# Mutating a minibinder against a fish C-type lectin domain protein

The starting design was a helical, 90-residue minibinder directed at a C-type lectin domain-containing protein from Percomorphaceae.

Target sequence: MKTVLVLSALLYAALAGLTHKNGAPDGSENEKMPAEDEDEGFCPDGWLTYGFRCYIFVNTPMNWSIAKDHCNSLGANLASVSNQREYRFLQQMTKTAGQSYAWLGGFYLQGSWLWINNEGFNYTLWFRQFSPTTYPCLYILTNLFSDGWSNAHCSSAGPFICSK

Starting design: MKLSDLSPEAKEFYEEFKERFKENGISPENEEESKKKVPKLFDDLVKEIAKEEGIDDADDIEDLAAKYFDVYMIAAMELLMEQLMLELLQ

A model of the two together, with the target as the first chain:
Amino acid sequence: MKTVLVLSALLYAALAGLTHKNGAPDGSENEKMPAEDEDEGFCPDGWLTYGFRCYIFVNTPMNWSIAKDHCNSLGANLASVSNQREYRFLQQMTKTAGQSYAWLGGFYLQGSWLWINNEGFNYTLWFRQFSPTTYPCLYILTNLFSDGWSNAHCSSAGPFICSK
Amino acid sequence: MKLSDLSPEAKEFYEEFKERFKENGISPENEEESKKKVPKLFDDLVKEIAKEEGIDDADDIEDLAAKYFDVYMIAAMELLMEQLMLELLQ
């Protein structure tokens, strides 16, 4: 029991911090998780199925705008969160990728938070919201004492989640 | 977000924040209690710095919190790593 927990955490620490491999595409946590999702045939190889959407985690750090363009090049958008179950799925994707945060498609424009994929911004789970005019880009948090999402300057580089 | 990327002021904040973890029994083993305390410890430290620097405006205090929020993220991750190292040694 303890040995399994320790091995899992050491693996995450090696991937997330000690190796400096946040941006390495070939060491990526883009690996497909359980084969059950592949049997449905909805999603391209390397994407996870949840609900009626496909999701991929990109470990290569990019600022929010470049991450958005990267998702668009895959025929996708930065992911939105419409409900608690989807939040838990995205949280688990981020943890499995060895990351404590990831850009999502939330952005602040002219007094409102919006999702870049045009879903309604109705479900919210702010861990901490800082001034949205200064920090207009939204990211998910999955570290030990902070669940939900927060906001940052869009020029900061980070991993991200695409969905389609 | 690495400790080595922090400014000297942010590293100083980190060391004080980490000291408050010890004073308040923050640990992965006390997860429920720690979840309640850690955000408050962070906000208390930000308010103390604001007071020392003569920052009274609520929006400016919020910006100060945003400036140091990377320290919050680093400290929470490092606490998890400390727990794992301790379990490895046992």

The binder's third helix lay across a largely aromatic surface, placing E62, A66, F69, Y72 and M73 against target residues F130, Y135, F127, Y101 and L141. Binder residues I26, S34, V38 and L79 gathered around target F145, and binder D43 formed a salt bridge with target R128.

All structures and outcomes here were computed, with each verdict resting on a predicted interface score and none on an experiment. Mutations always refer to the binder, and each candidate was built on and compared with the best design so far.

## F42M/L79M/L84R

F42M/L79M/L84R was disfavored by the calculation. F42, in helix 2, had only grazed target R128, while the two helix 3 leucines had rested on target F145 and A9. The candidate could not be placed reliably, so the cost could not be traced to any one mutation.

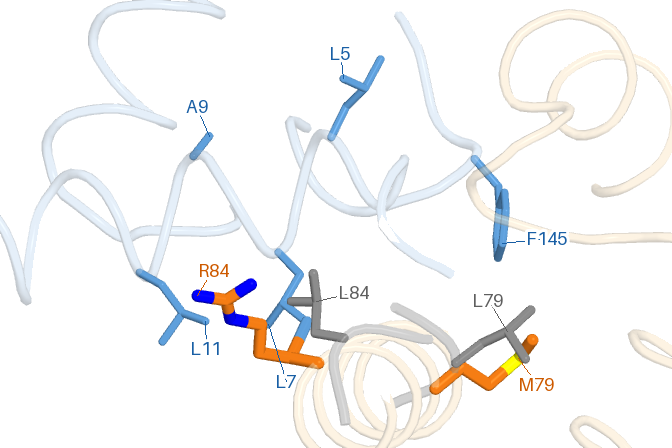
L84R and L79M near target A9 and F145, with old side chains gray, new ones orange and target residues blue. These views use one predicted model apiece and draw its polar contacts as dashes; the text counts only contacts that most of the models share.

## I26F/F42Q/A65I

I26F/F42Q/A65I was predicted to be severely damaging. Loop residue I26 had leaned on target F145, and F42 and A65 had sat at the fringe of the site near target R128. No dependable binding mode emerged. Crowding by the larger side chains or loss of the hydrophobic F42 might have contributed.

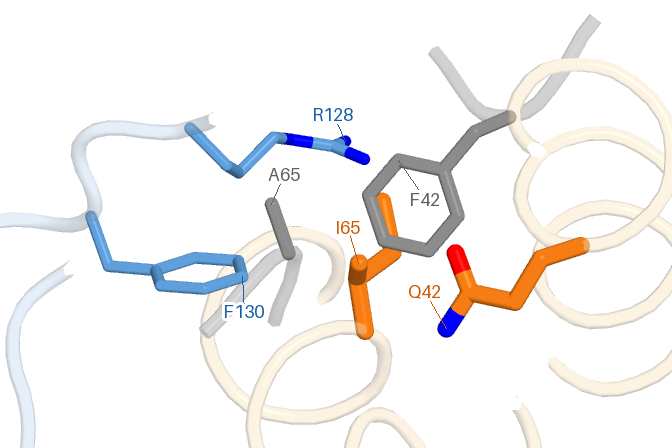
A65I and F42Q beside target R128 and F130.

## M73I/M77E

M73I/M77E, both in helix 3, was superior by the score. Isoleucine kept the contact with target L141 and exchanged target Y101 for Y139, and binder F69 now reached L141 too. Where M77 had merely brushed target S100, glutamate hydrogen-bonded to it. A compact hydrophobe on the nonpolar patch and an acceptor beside the serine plausibly suited their surroundings, though their shares were not separated. Both were carried forward.

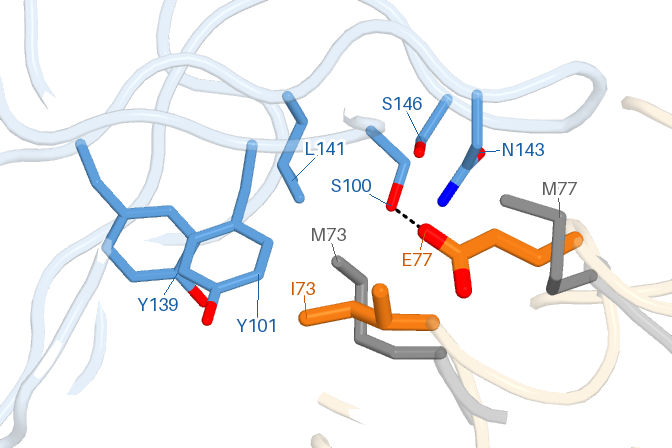
M73I and M77E with target S100, Y101, Y139 and L141.

## F21W/K35V/Y72M

The calculation strongly disfavored F21W/K35V/Y72M. Positions 21 and 35, in helices 1 and 2, still met target F145. In helix 3, however, Y72 had packed against target F127 and hydrogen-bonded to the backbone of F145. Methionine, lacking both ring and hydroxyl, hardly reached F127, and the binder shifted. This was the likeliest source of the loss.

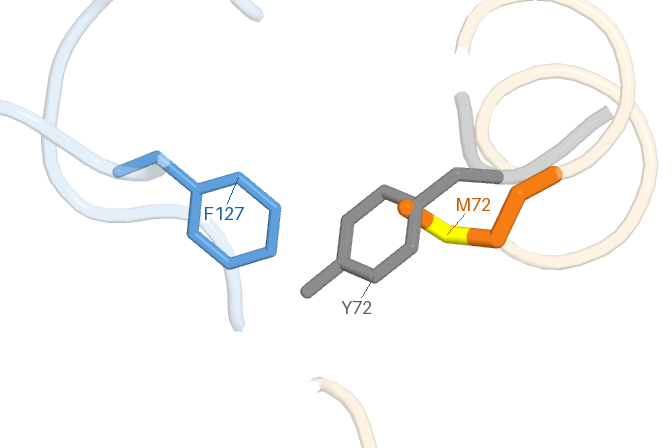
Y72M beside target F127, with the old binder overlaid on the new pose.

## E29D/E62D/L64K

E29D/E62D/L64K was predicted to be neutral and was not kept. Positions 29 and 64 made no lasting target contact before or after. The shorter D62 gave up the salt bridge to target R128 but stayed on F130 and hydrogen-bonded to the backbone of S131. That bridge therefore seemed replaceable.

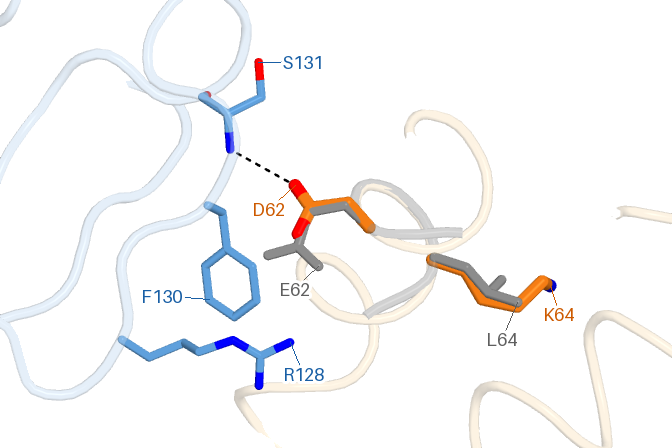
E62D and L64K with target R128, F130 and S131, with the old binder overlaid on the new pose.

## E62L/Y72L

By the score, E62L/Y72L was far inferior. L62 remained against target F130 but could not pair with R128. L72 retained neither the tyrosine's contact with target F127 nor its backbone hydrogen bond, and the binder moved. Since the previous candidate had lost the same salt bridge without penalty, suspicion fell mainly on position 72.

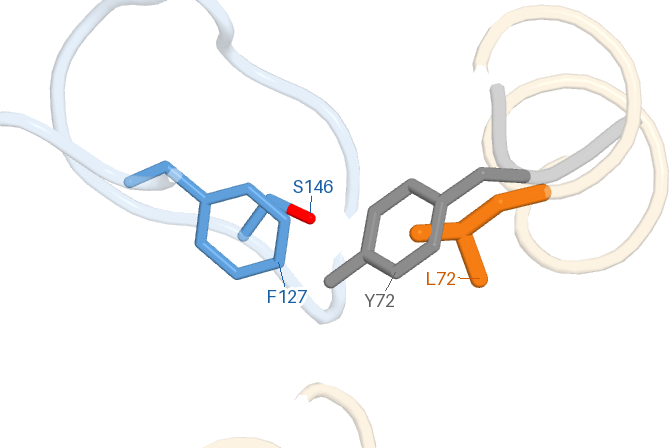
Y72L near target F127 and S146, with the old binder overlaid on the new pose.

## V38N/E77H

V38N/E77H was predicted to be deleterious. The polar asparagine in helix 2 kept little of valine's packing on target F145, and H77 lost the hydrogen bond to target S100, only skimming N143. Binder Y72 also lost its backbone hydrogen bond. New nonpolar contacts elsewhere apparently did not compensate.

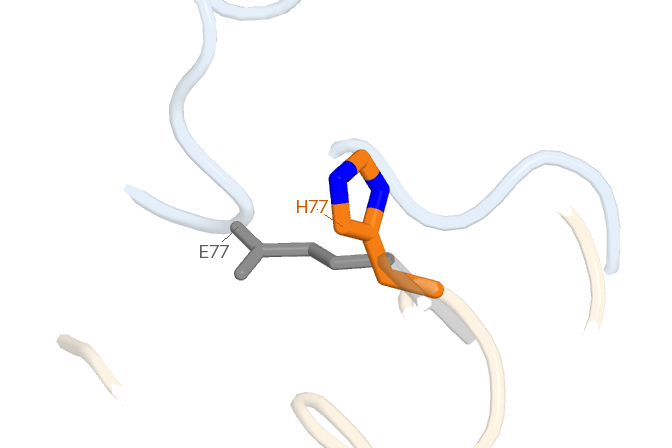
E77H, with the old binder overlaid on the new pose and no target residue close enough to draw.

## A66E/F69H

The helix 3 pair A66E/F69H was disfavored by the calculation. E66 still lay against target F130 and Y135. H69 kept target F127 and F130 and hydrogen-bonded to Y139, but lost L141, while binder I73 came off Y139. Bringing a charge and a polar ring onto this hydrophobic patch probably cost more than the added hydrogen bonding returned.

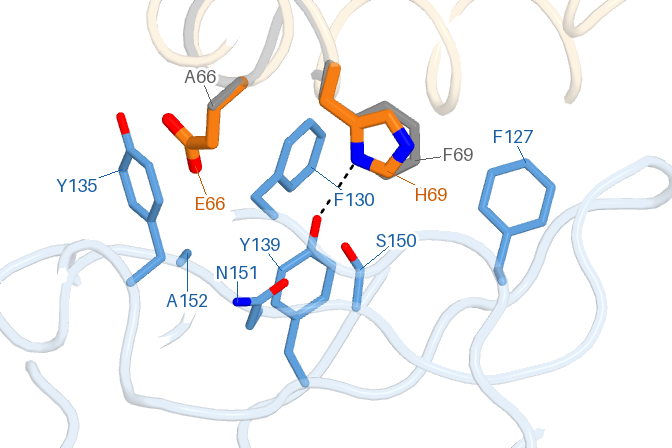
F69H and A66E among target F127, F130, Y135 and Y139, with the old binder overlaid on the new pose.

## A66L

On its own, A66L was predicted to be highly damaging. Alanine had nestled against target F130 and Y135, whereas with leucine the model found no convincing placement. The helix probably approached these rings too closely for a bulky, branched side chain, although the more flexible glutamate had managed to keep both contacts.

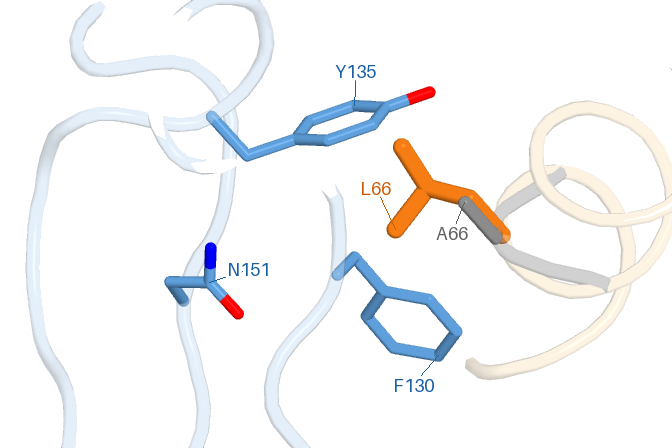
A66L with target F130, Y135 and N151, with the variant overlaid on the earlier design's pose.

## F69Q

F69Q proved inferior by the score. Phenylalanine had spanned target F127, F130 and L141, but glutamine reached only F130. The binder shifted, and its E62 lost the salt bridge to target R128. Together with the histidine variant, this suggested that the hollow preferred a broad nonpolar ring.

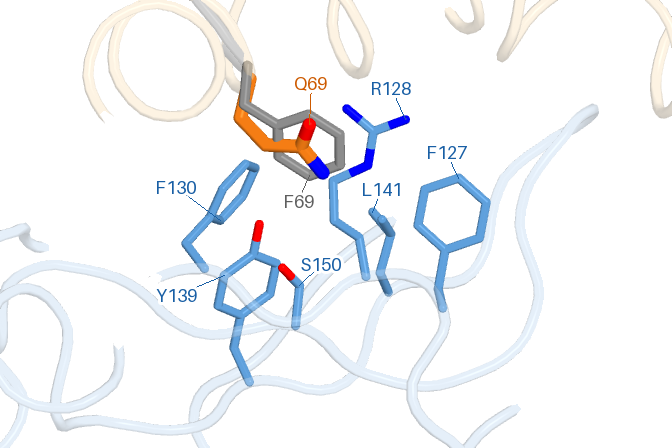
F69Q among target F127, F130 and L141, with the old binder overlaid on the new pose.

## F21L/I26K/E62Y

F21L/I26K/E62Y was predicted to be damaging. F21 and I26 had both touched target F145, and neither the smaller leucine nor the charged lysine held on to it. Y62 packed against target F130 without the salt bridge to R128. Thinner hydrophobic cover around F145 was a plausible, though unisolated, cause.

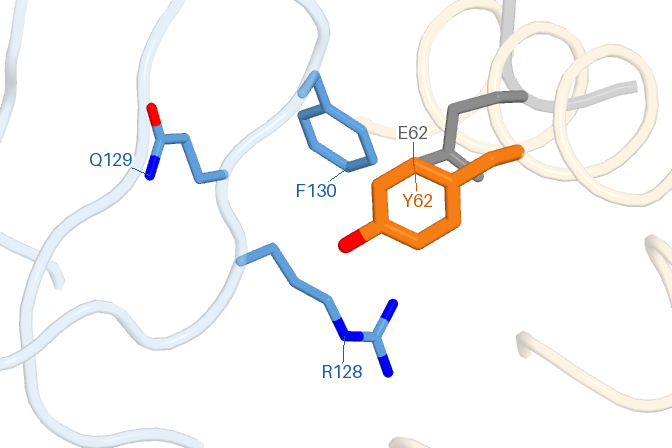
E62Y beside target R128, Q129 and F130.

## F42D/D43K/A66F

The calculation heavily disfavored F42D/D43K/A66F, and no trustworthy pose resulted. D43K put a positive charge where an acid had paired with target R128, and F42D replaced a neighboring hydrophobe with a charge. A66F added a ring where leucine alone had been costly, so crowding against target F130 and Y135 may have been enough.

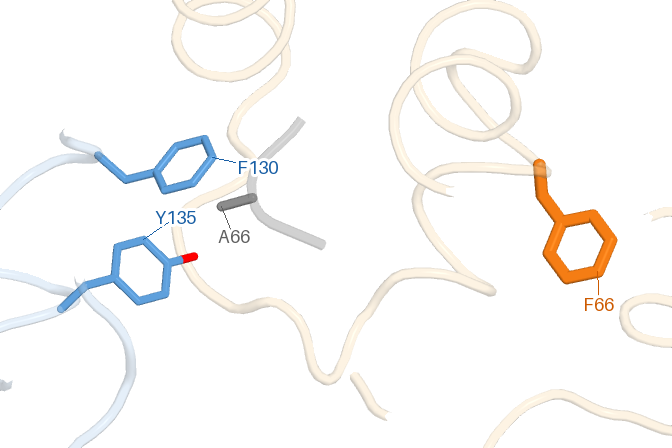
A66F against target F130 and Y135, with the variant overlaid on the earlier design's pose.

## E77D

E77D was predicted to be tolerated, with no clear gain, and E77 was retained. The shorter acid still hydrogen-bonded to target S100, suggesting that either carboxylate could serve. Elsewhere, binder D63 gained a hydrogen bond to target Y135, while binder I26 and V38 slipped off target F145.

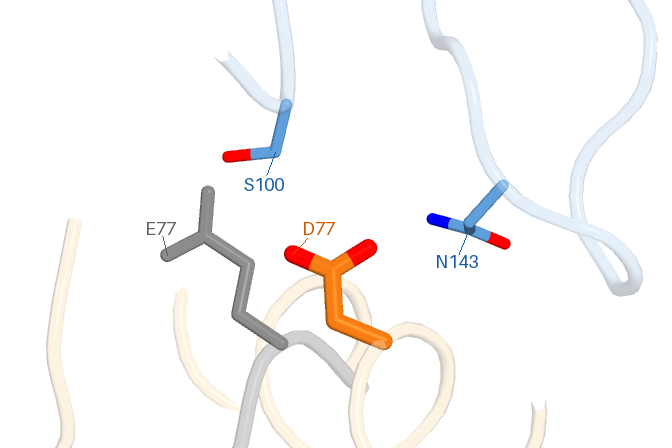
E77D near target S100 and N143.

## E87L

E87L was predicted to be advantageous and joined the best design so far. Near the end of helix 3, glutamate had made no steady target contact, and leucine only grazed target L15. The binder resettled, however, bringing its P39 onto target F127 and its L79 and L80 onto target L144. The gain may have come from this repositioning, since the leucine's own contact explained little.

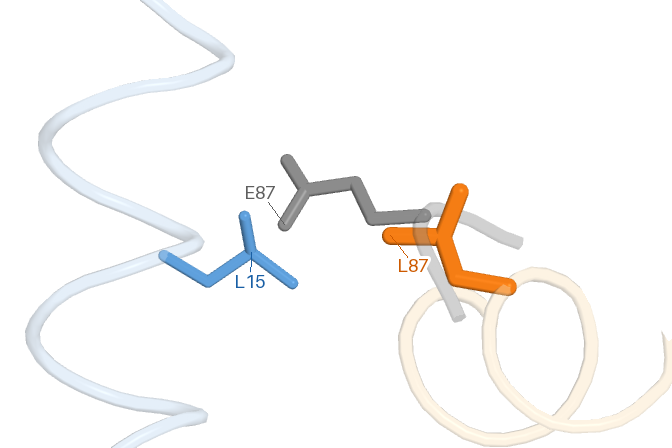
E87L near target L15, with the old binder overlaid on the new pose.

## Y72A

Y72A was far inferior by the score. The tyrosine had by now packed on both target F127 and F145 while hydrogen-bonding to the F145 backbone. Alanine did none of this, and as the binder shifted, its V38 and P39 also left those rings. This single mutation isolated the importance of Y72, which the methionine and leucine variants had only implied.

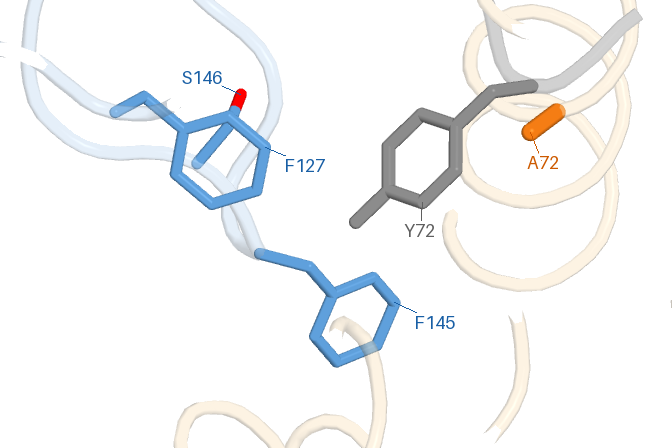
Y72A with target F127, F145 and S146.

## F69H/I73F/L84F

F69H/I73F/L84F was predicted to be strongly deleterious and yielded no reliable complex. F69 and I73 had shared target L141, with I73 also on Y139, while L84 had lightly touched target L15. A more polar ring at 69 beside a bulkier one at 73 may have spoiled the central fit, but the effects could not be separated.

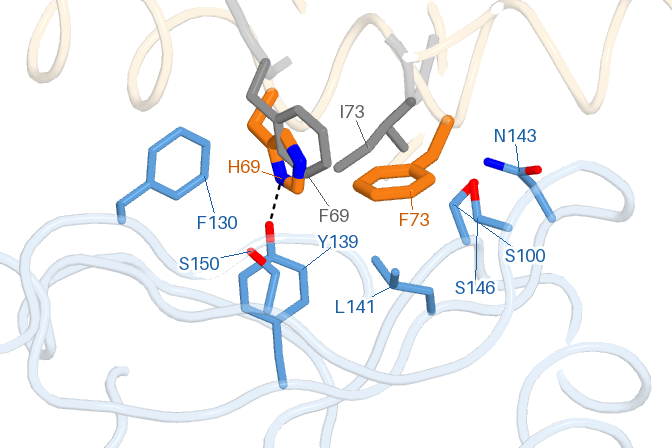
F69H and I73F near target F130, Y139 and L141.

## P28L/E31L/L80E

P28L/E31L/L80E was favored by the calculation, and all three mutations were kept. Position 28, in a loop, and position 31, in helix 2, moved from target L144 to F145, taking over as binder F21 and I26 left that ring in a shifted pose. In helix 3, E80 preserved leucine's packing on target Y12 and L144. It added a salt bridge to target K95 and hydrogen bonds to N143 and the L144 backbone. The carboxylate seemed well matched to these polar groups, although no candidate tested it alone.

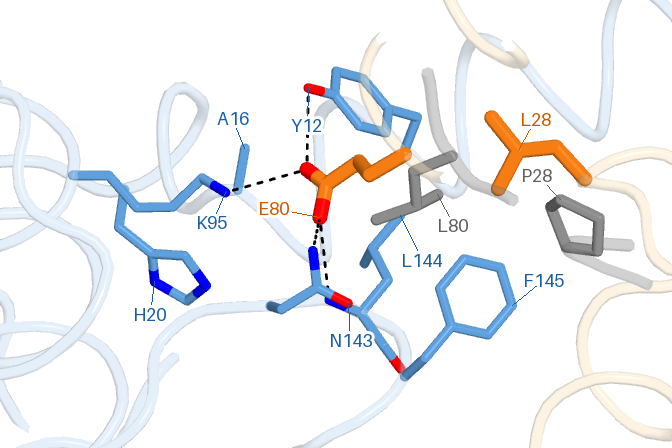
L80E and P28L with target Y12, K95, N143, L144 and F145.

## L28H/D43E/A76N

L28H/D43E/A76N was strongly disfavored by the calculation. H28 lost leucine's hold on target F145, whereas E43 preserved the salt bridge to target R128. N76 packed on F145, but the backbone hydrogen bond from position 76 to target N143 disappeared, as did the one from binder E80. The larger side chain may have pushed helix 3 away from this loop as the binder shifted.

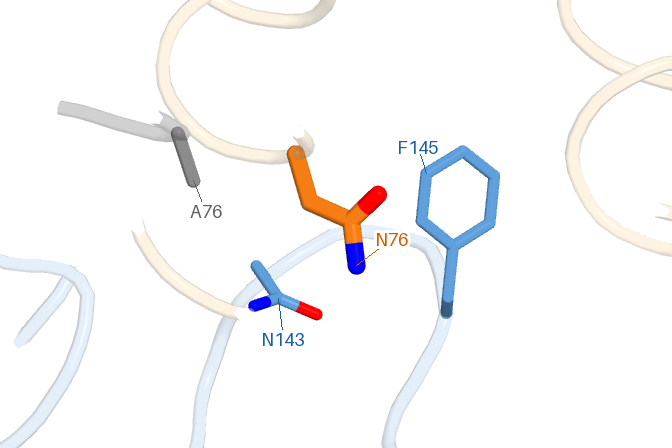
A76N beside target N143 and F145.

## The final design and what the target wants

The best design overall carried P28L/E31L/M73I/M77E/L80E/E87L. It was far superior to the start by the score, and its interface was predicted with confidence.

Final design: MKLSDLSPEAKEFYEEFKERFKENGISLENLEESKKKVPKLFDDLVKEIAKEEGIDDADDIEDLAAKYFDVYIIAAEELEMEQLMLLLLQ

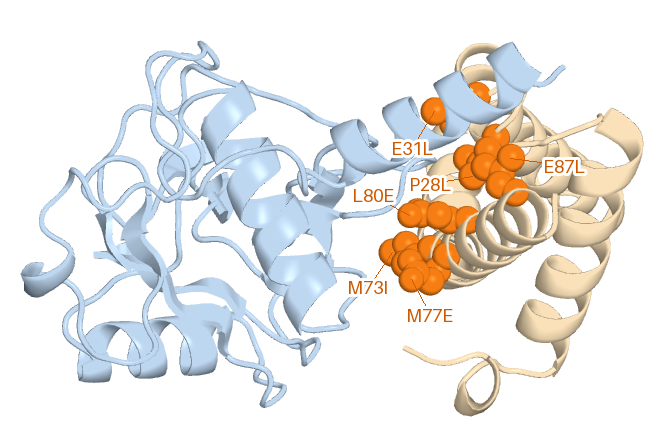
The final complex, with the target pale blue, the binder pale orange and side chains that differ from the start as orange spheres.

The predictions favored a binder built around three helix 3 residues, each supported by a single mutation. These were a small alanine at 66 against target F130 and Y135, phenylalanine at 69 across target F127, F130 and L141, and tyrosine at 72 joining target F127 to the ring and backbone of F145.

Around that core, with evidence mostly from combined mutations, they favored isoleucine at 73 on target Y139 and L141, leucines at 28 and 31 on target F145, and alanine at 76 close to target N143. Acids suited the polar rim, at 80 toward target K95 and N143, at 43 toward R128 and at 77 near S100, although that last contact did not persist in the final model. Leucine at 87 was favored for less evident reasons.

The calculations argued against bulk at 66, polar replacements at 69, removal of the tyrosine at 72, and polar side chains in place of the hydrophobes covering target F145.